# Shaping a minibinder for an LprI-like domain

How does a small protein grip a surface that is both greasy and charged? On this target, the lysozyme inhibitor LprI-like N-terminal domain-containing protein from Hydrogenophaga, aromatic rings and leucines lie among acids and bases. A binder must cover the former without stranding the latter away from water.

Target sequence: MRRLAALLCLSLVVTASAAQAPDDLPKDCAKAETQRQLTACAYRDFEHAQAAYAAVFRDLAAGLDTARRTLLRTAQKDWLEYRTSTCEFEASAVRGGSAEPMVRLQCQTRVTRERTNELRRQLNCPEGDLSCLRPVRP

Starting binder: DDEDVEEFLRLARRALADPEETEALRRELETSPSARRAARKYVASKSEVDAGDVTDRQVDQMIALIVG

The predicted pose of the binder on its target:
């Protein structure tokens, strides 16, 4: 026996949670003016970049055998550390300031988009390119 | 898992919405095992790595994105 009223109440809570942005986030990030608003918009951009990255990674990994998928996951562990270190370095110029979270988010977004493009090139490798891993033929 | 990812997103939304709670949330995210587990699972899920391969340094940086 399923409770439609319980699902509706949960749906309302999930809707509020799915908004993801703080209540004070401007509806249009082109209008963000305060440091808090700019940081919240940078967080939204980072979330979008992570979603695009995850989609490309899953598409690439789905086409690999187990051995190649293991190599890919090892590269991604090292990449995550690279992103962490690179953005720590770049944000150090504003350490302690109110803009530090935003600068760190912008760095993480850029590095994530660059990695996504690298992975996408593996998906779109031309025939005969020995530097690319091809999916196993279906 | 999905519950831990949603927990981290809830904590992030709270920190971004209310600057007066930022220090208390920083302490919670830095010291609470459940909050740190949520952050670790979030990093793992979004980076497509196993949670066991996420380092404490990577978790600390993710927390800093939210609370400074």

Every structure and binding effect here is a computational judgment, not a measurement. Each mutant is built on the best design so far, the baseline, and compared with it.

## Pro19Tyr

What does tyrosine do in place of proline in the binder's helix 2?

Result: The mutant comes out behind in the prediction. Pro19 rests against target Arg36, whereas the mutant has no reliable placement. Proline's compact, rigid ring may suit this spot.

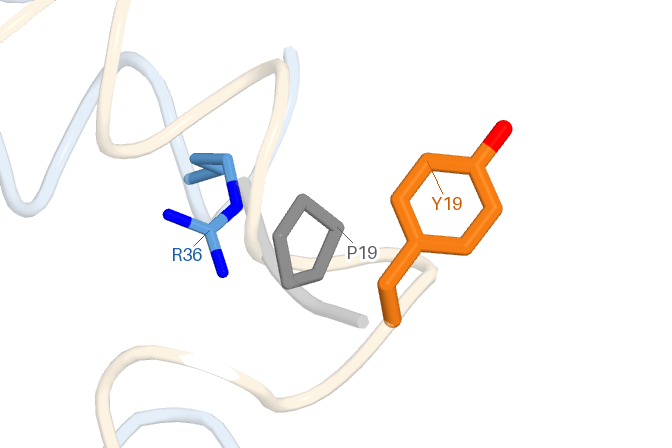
Pro19Tyr overlaid on the baseline pose near target Arg36, with the old side chain gray, the new orange and target residues blue. These views use one predicted model apiece and draw its polar contacts as dashes; the text goes by what most predictions agree on, which may be fewer bonds.

## Leu9Ala and Val49Trp

What if helix 1 loses bulk while the loop after helix 3 gains it?

Result: The pair is predicted to be harmful. Leu9 grazes target Tyr43 and Glu47, and Val49 packs against target Gln76 and Lys77. Tryptophan may crowd that surface, but the new pose is too uncertain to say.

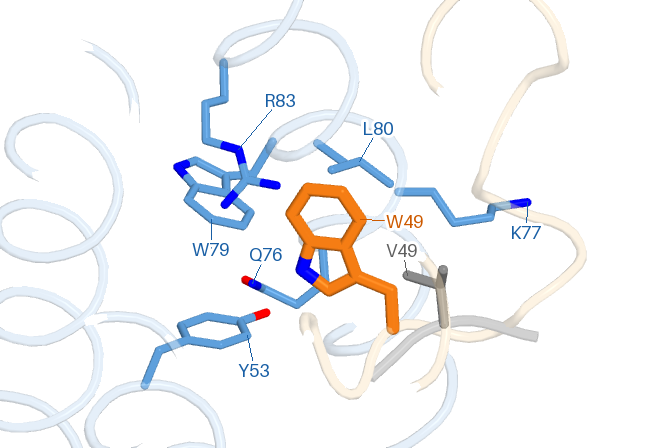
Val49Trp overlaid on the baseline pose near target Gln76, Lys77 and Leu80.

## Phe8Tyr and Glu48Leu

What follows from adding a hydroxyl in helix 1 and removing a loop charge?

Result: The prediction puts this mutant behind. Phe8 only brushes target Tyr43, while Glu48 lies on target Phe57, pairs with Arg58 and makes a backbone hydrogen bond to Arg73. No clear pose emerges to separate the mutations' effects.

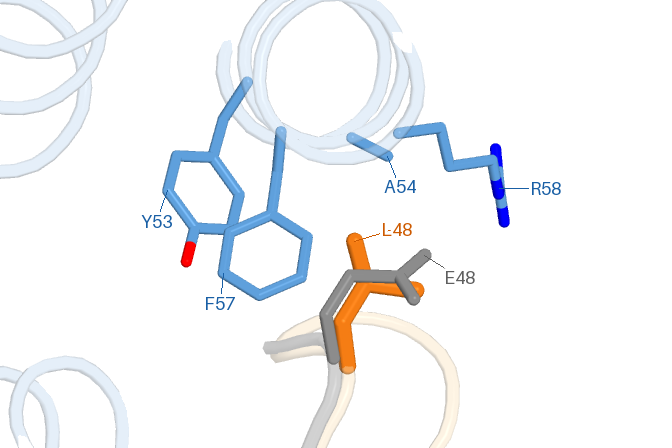
Glu48Leu beside target Tyr53, Phe57 and Arg58.

## Lys46Gln and Ser47Trp

How does helix 3 respond to an amide beside a large ring?

Result: The change is predicted to be harmful. Lys46 leans on target Gln50; Ser47 touches target Leu80 and hydrogen-bonds through the backbone to Tyr53. The mutant's position is unresolved, perhaps because tryptophan cannot fit such close quarters.

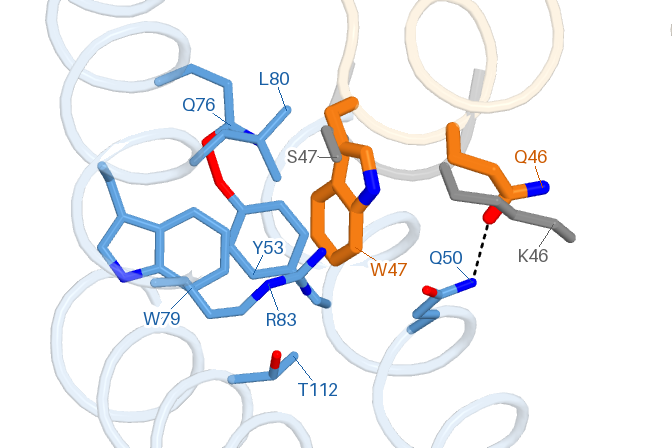
Ser47Trp and Lys46Gln near target Gln50, Tyr53 and Leu80.

## Tyr42Trp

What happens when one aromatic replaces another in helix 3?

Result: Tyr42Trp comes out ahead in the prediction and becomes the baseline. Tyrosine's hydrogen bonds to target Tyr43 and Gln50 give way to a light touch on Tyr43. Elsewhere, binder Glu48 gains packing on target Tyr53, while binder Arg57 leaves target Thr84. These contacts do not readily explain the gain.

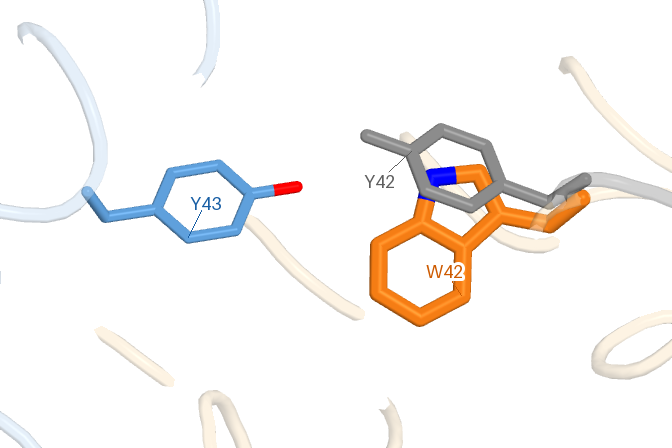
Tyr42Trp beside target Tyr43, with the old binder overlaid on the new pose.

## Leu9Arg and Lys46Ile

What if helix 1 gains a positive charge and helix 3 loses one?

Result: The mutant is far ahead in the prediction, and both mutations carry forward. The binder shifts. Where lysine packed on target Gln50, Ile46 packs on target Phe46 and makes a backbone hydrogen bond to Gln50. Arg9, like the leucine, only skims target Glu47. Covering an aromatic ring with hydrocarbon plausibly helps, though neither mutation is tested alone.

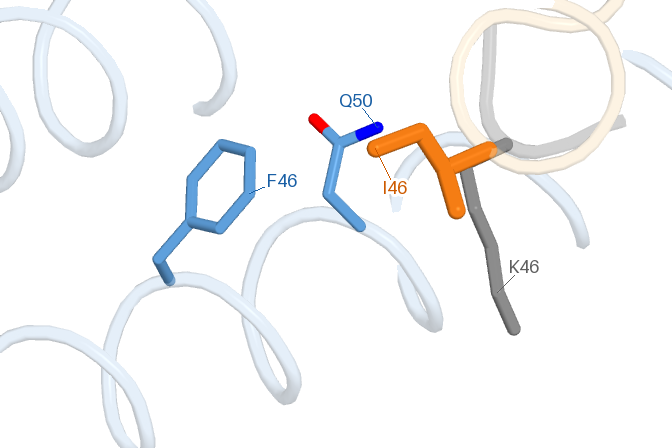
Lys46Ile beside target Phe46 and Gln50.

## Arg57Ile and Gln58Phe

How do two hydrophobic replacements fare in helix 4?

Result: They are predicted to be very harmful. Arg57 forms a salt bridge with target Glu81 and a hydrogen bond to Ser85. Gln58 also bonds to Glu81 while covering target Leu80 and Thr84. The mutant finds no dependable pose, possibly because neither replacement can partner that acid.

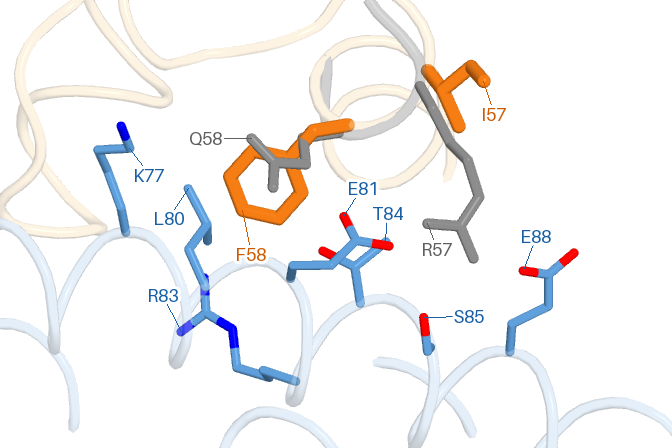
Gln58Phe and Arg57Ile overlaid on the baseline pose near target Leu80, Glu81 and Thr84.

## Ala17Val and Gln61Glu

What comes of a branched residue in helix 1 and an acid in helix 4?

Result: The pair is predicted to be helpful and joins the baseline. Val17 extends alanine's contact with target Asp24 to Leu25. Glu61 stays on target Thr84 and trades a hydrogen bond to Glu88 for a salt bridge with Arg104, despite Glu88's nearby negative charge. Binder Arg13 also pairs with target Asp23, while binder Arg57 loses its bond to target Ser85. Either mutation could supply the benefit.

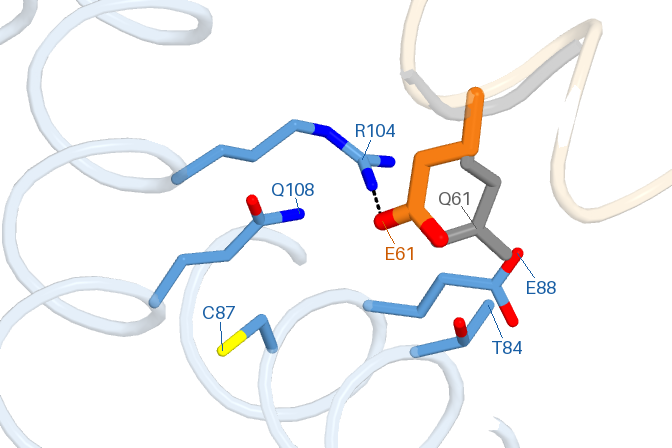
Gln61Glu among target Thr84, Glu88 and Arg104.

## Leu16Arg and Pro19Gly

What do charge and flexibility do where helices 1 and 2 meet?

Result: This mutant falls far behind in the prediction. Leu16 packs on target Leu25 and Tyr43, and both it and Pro19 contact target Arg36. No trustworthy pose remains. Arginine probably suits that greasy patch poorly, and glycine may loosen the junction.

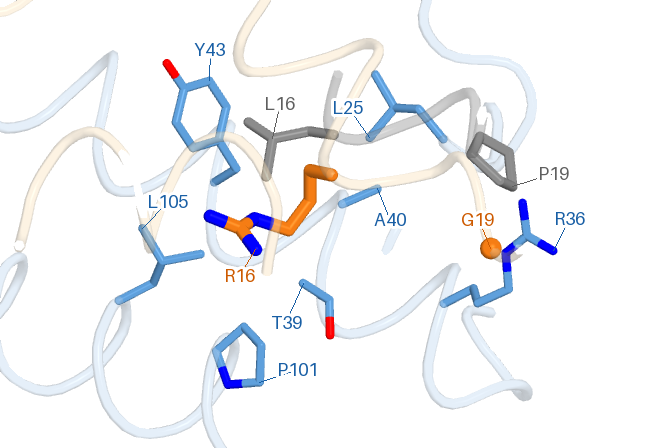
Leu16Arg and Pro19Gly near target Leu25, Arg36 and Tyr43.

## Glu48Asp and Arg57Met

What if the loop acid shortens and helix 4 loses a charge?

Result: The predicted harm is large. Glu48 spans target Tyr53, Ala54, Phe57 and Arg58, but Asp48 reaches only Phe57. Met57 makes no lasting contact, giving up arginine's salt bridges to target Glu81 and Glu88. The binder shifts and helix 1 sheds contacts. Lost reach and lost charge may both matter.

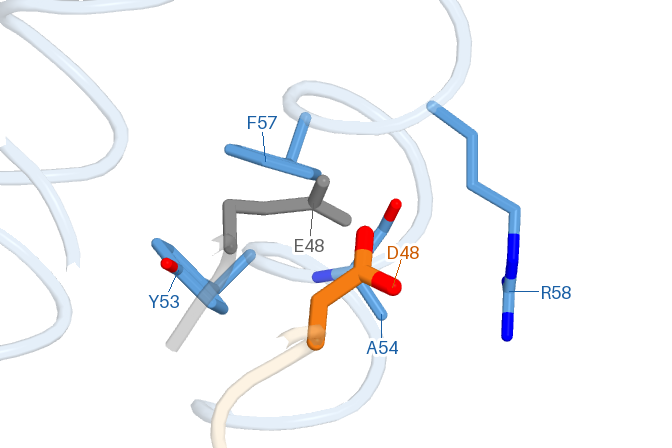
Glu48Asp beside target Tyr53, Ala54, Phe57 and Arg58.

## Leu16Ile and Gln58Leu

How do an isomer in helix 1 and a leucine in helix 4 compare?

Result: They are predicted to be harmless but no help, so the baseline stands. Ile16 keeps its contacts with target Arg36 and Tyr43, exchanging Leu25 for Ala40. Leu58 loses the hydrogen bond to target Glu81 and only grazes Leu80 and Thr84. That bond looks dispensable, although new backbone bonds to target Gln76 may compensate.

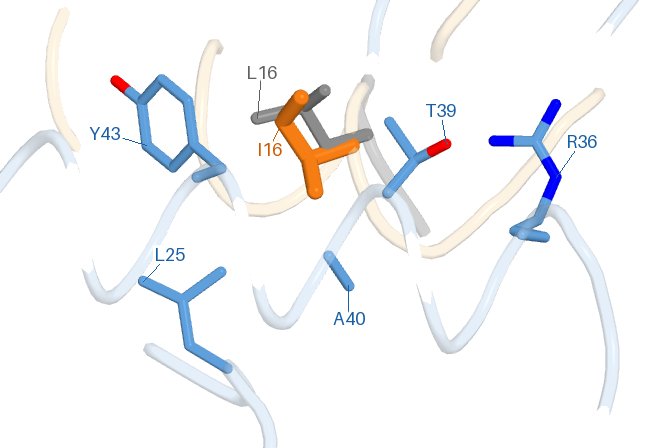
Leu16Ile among target Leu25, Ala40 and Tyr43.

## Ile46Ala and Ser47Gly

What does trimming two neighbors in helix 3 do?

Result: The trimmed mutant comes out behind in the prediction. Backbone hydrogen bonds to target Gln50 and Tyr53 survive, but packing on target Phe46 and Leu80 disappears. Binder Arg9 and Arg13 also lose target Glu47. The side chains apparently supply something backbone bonds cannot.

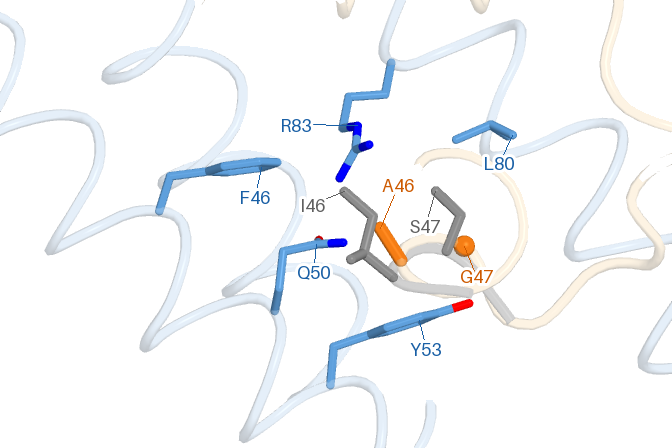
Ser47Gly and Ile46Ala near target Phe46, Tyr53 and Leu80.

## Val17Pro and Ser47Leu

What about proline in helix 1 with leucine in helix 3?

Result: The prediction places this pair far behind. Val17 touches target Asp24 and Leu25, and Ser47 sits against target Tyr53 and Leu80; the mutant cannot be placed with confidence. Proline may distort the helix, or leucine may crowd serine's spot.

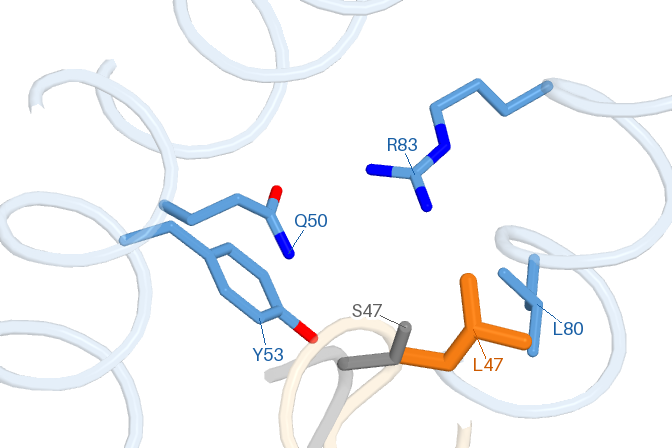
Ser47Leu overlaid on the baseline pose near target Tyr53, Leu80 and Arg83.

## Pro19Tyr and Gln58Lys

How does tyrosine in helix 2 combine with lysine in helix 4?

Result: Together they are predicted to be very harmful. With no settled pose, proline's contact with target Arg36 and glutamine's with target Leu80, Glu81 and Thr84 have no clear successors. Pro19Tyr loses alone on the starting design, so lysine need not be responsible.

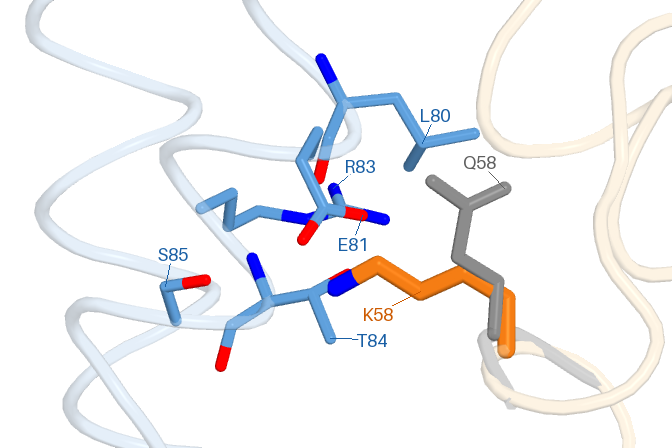
Gln58Lys overlaid on the baseline pose near target Leu80, Glu81 and Thr84.

## Glu48Lys and Gly68Gln

What follows from reversing the loop charge and enlarging the last residue?

Result: The mutant moves ahead in the prediction and is the new baseline. Lys48 loses target Arg58 but still lies along Tyr53, Ala54 and Phe57, suggesting that chain length matters more than negative charge. Gln68 brushes target Pro101, where glycine made no lasting contact. As the pose shifts, binder Asp50 pairs with target Arg73 and binder Ser47 bonds to target Arg83, while links to target Asp23 and Gln50 are lost. The credit cannot be divided.

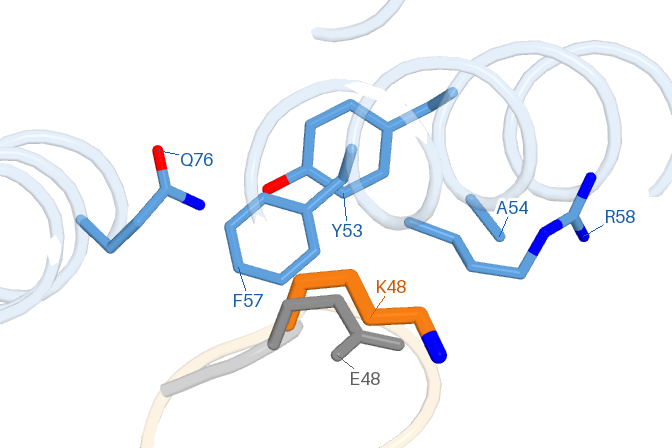
Glu48Lys beside target Tyr53, Phe57 and Arg58.

## Ala15Asn and Asp50Arg

What do an amide in helix 1 and a basic residue in the loop bring?

Result: They leave the mutant far behind in the prediction. Ala15 makes a backbone hydrogen bond to target Arg36, and Asp50 pairs with target Arg73. Arg50 would likely repel that partner, but no firm pose confirms this.

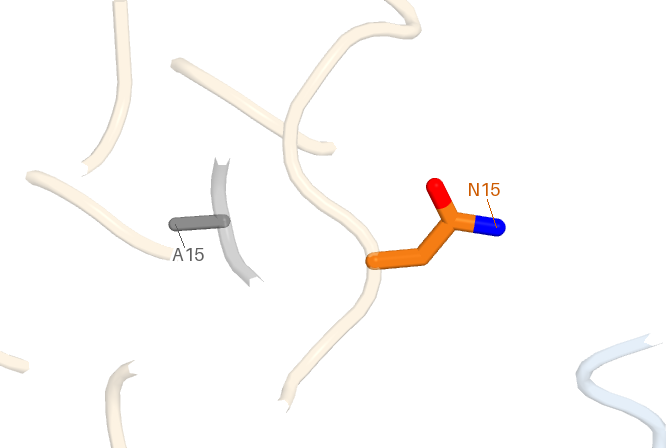
Ala15Asn overlaid on the baseline pose, with no target residue close enough to draw.

## What this target asks of a binder

The best design carries Leu9Arg, Ala17Val, Tyr42Trp, Lys46Ile, Glu48Lys, Gln61Glu and Gly68Gln. It is far ahead of the start in the prediction, with a confidently modelled interface.

Final binder: DDEDVEEFRRLARRALVDPEETEALRRELETSPSARRAARKWVASISKVDAGDVTDRQVDEMIALIVQ

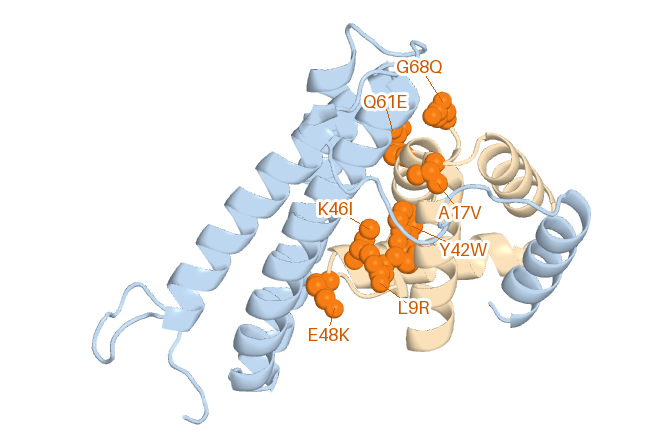
The final complex, with the target pale blue, the binder pale orange and mutated side chains as orange spheres.

The predictions favor hydrophobic cover for the target's rings: binder leucine or isoleucine at 16 and Trp42 against target Tyr43, and binder Ile46 against target Phe46. They also favor a long side chain at binder position 48 across target Tyr53 and Phe57, serine at 47 beside target Leu80, and proline at 19 against target Arg36.

Around this packing, the favored design matches charges. Binder Arg9 and Arg13 meet target Glu47, binder Asp50 meets target Arg73, binder Arg57 meets target Glu81 and Glu88, and binder Glu61 meets target Arg104.

Most mutations are tested in pairs, so the warnings are provisional. The predictions disfavor replacing binder Pro19, adding bulk at 47 or 49, trimming 46 to 48, putting arginine at 16 or 50, and removing the charge at 57.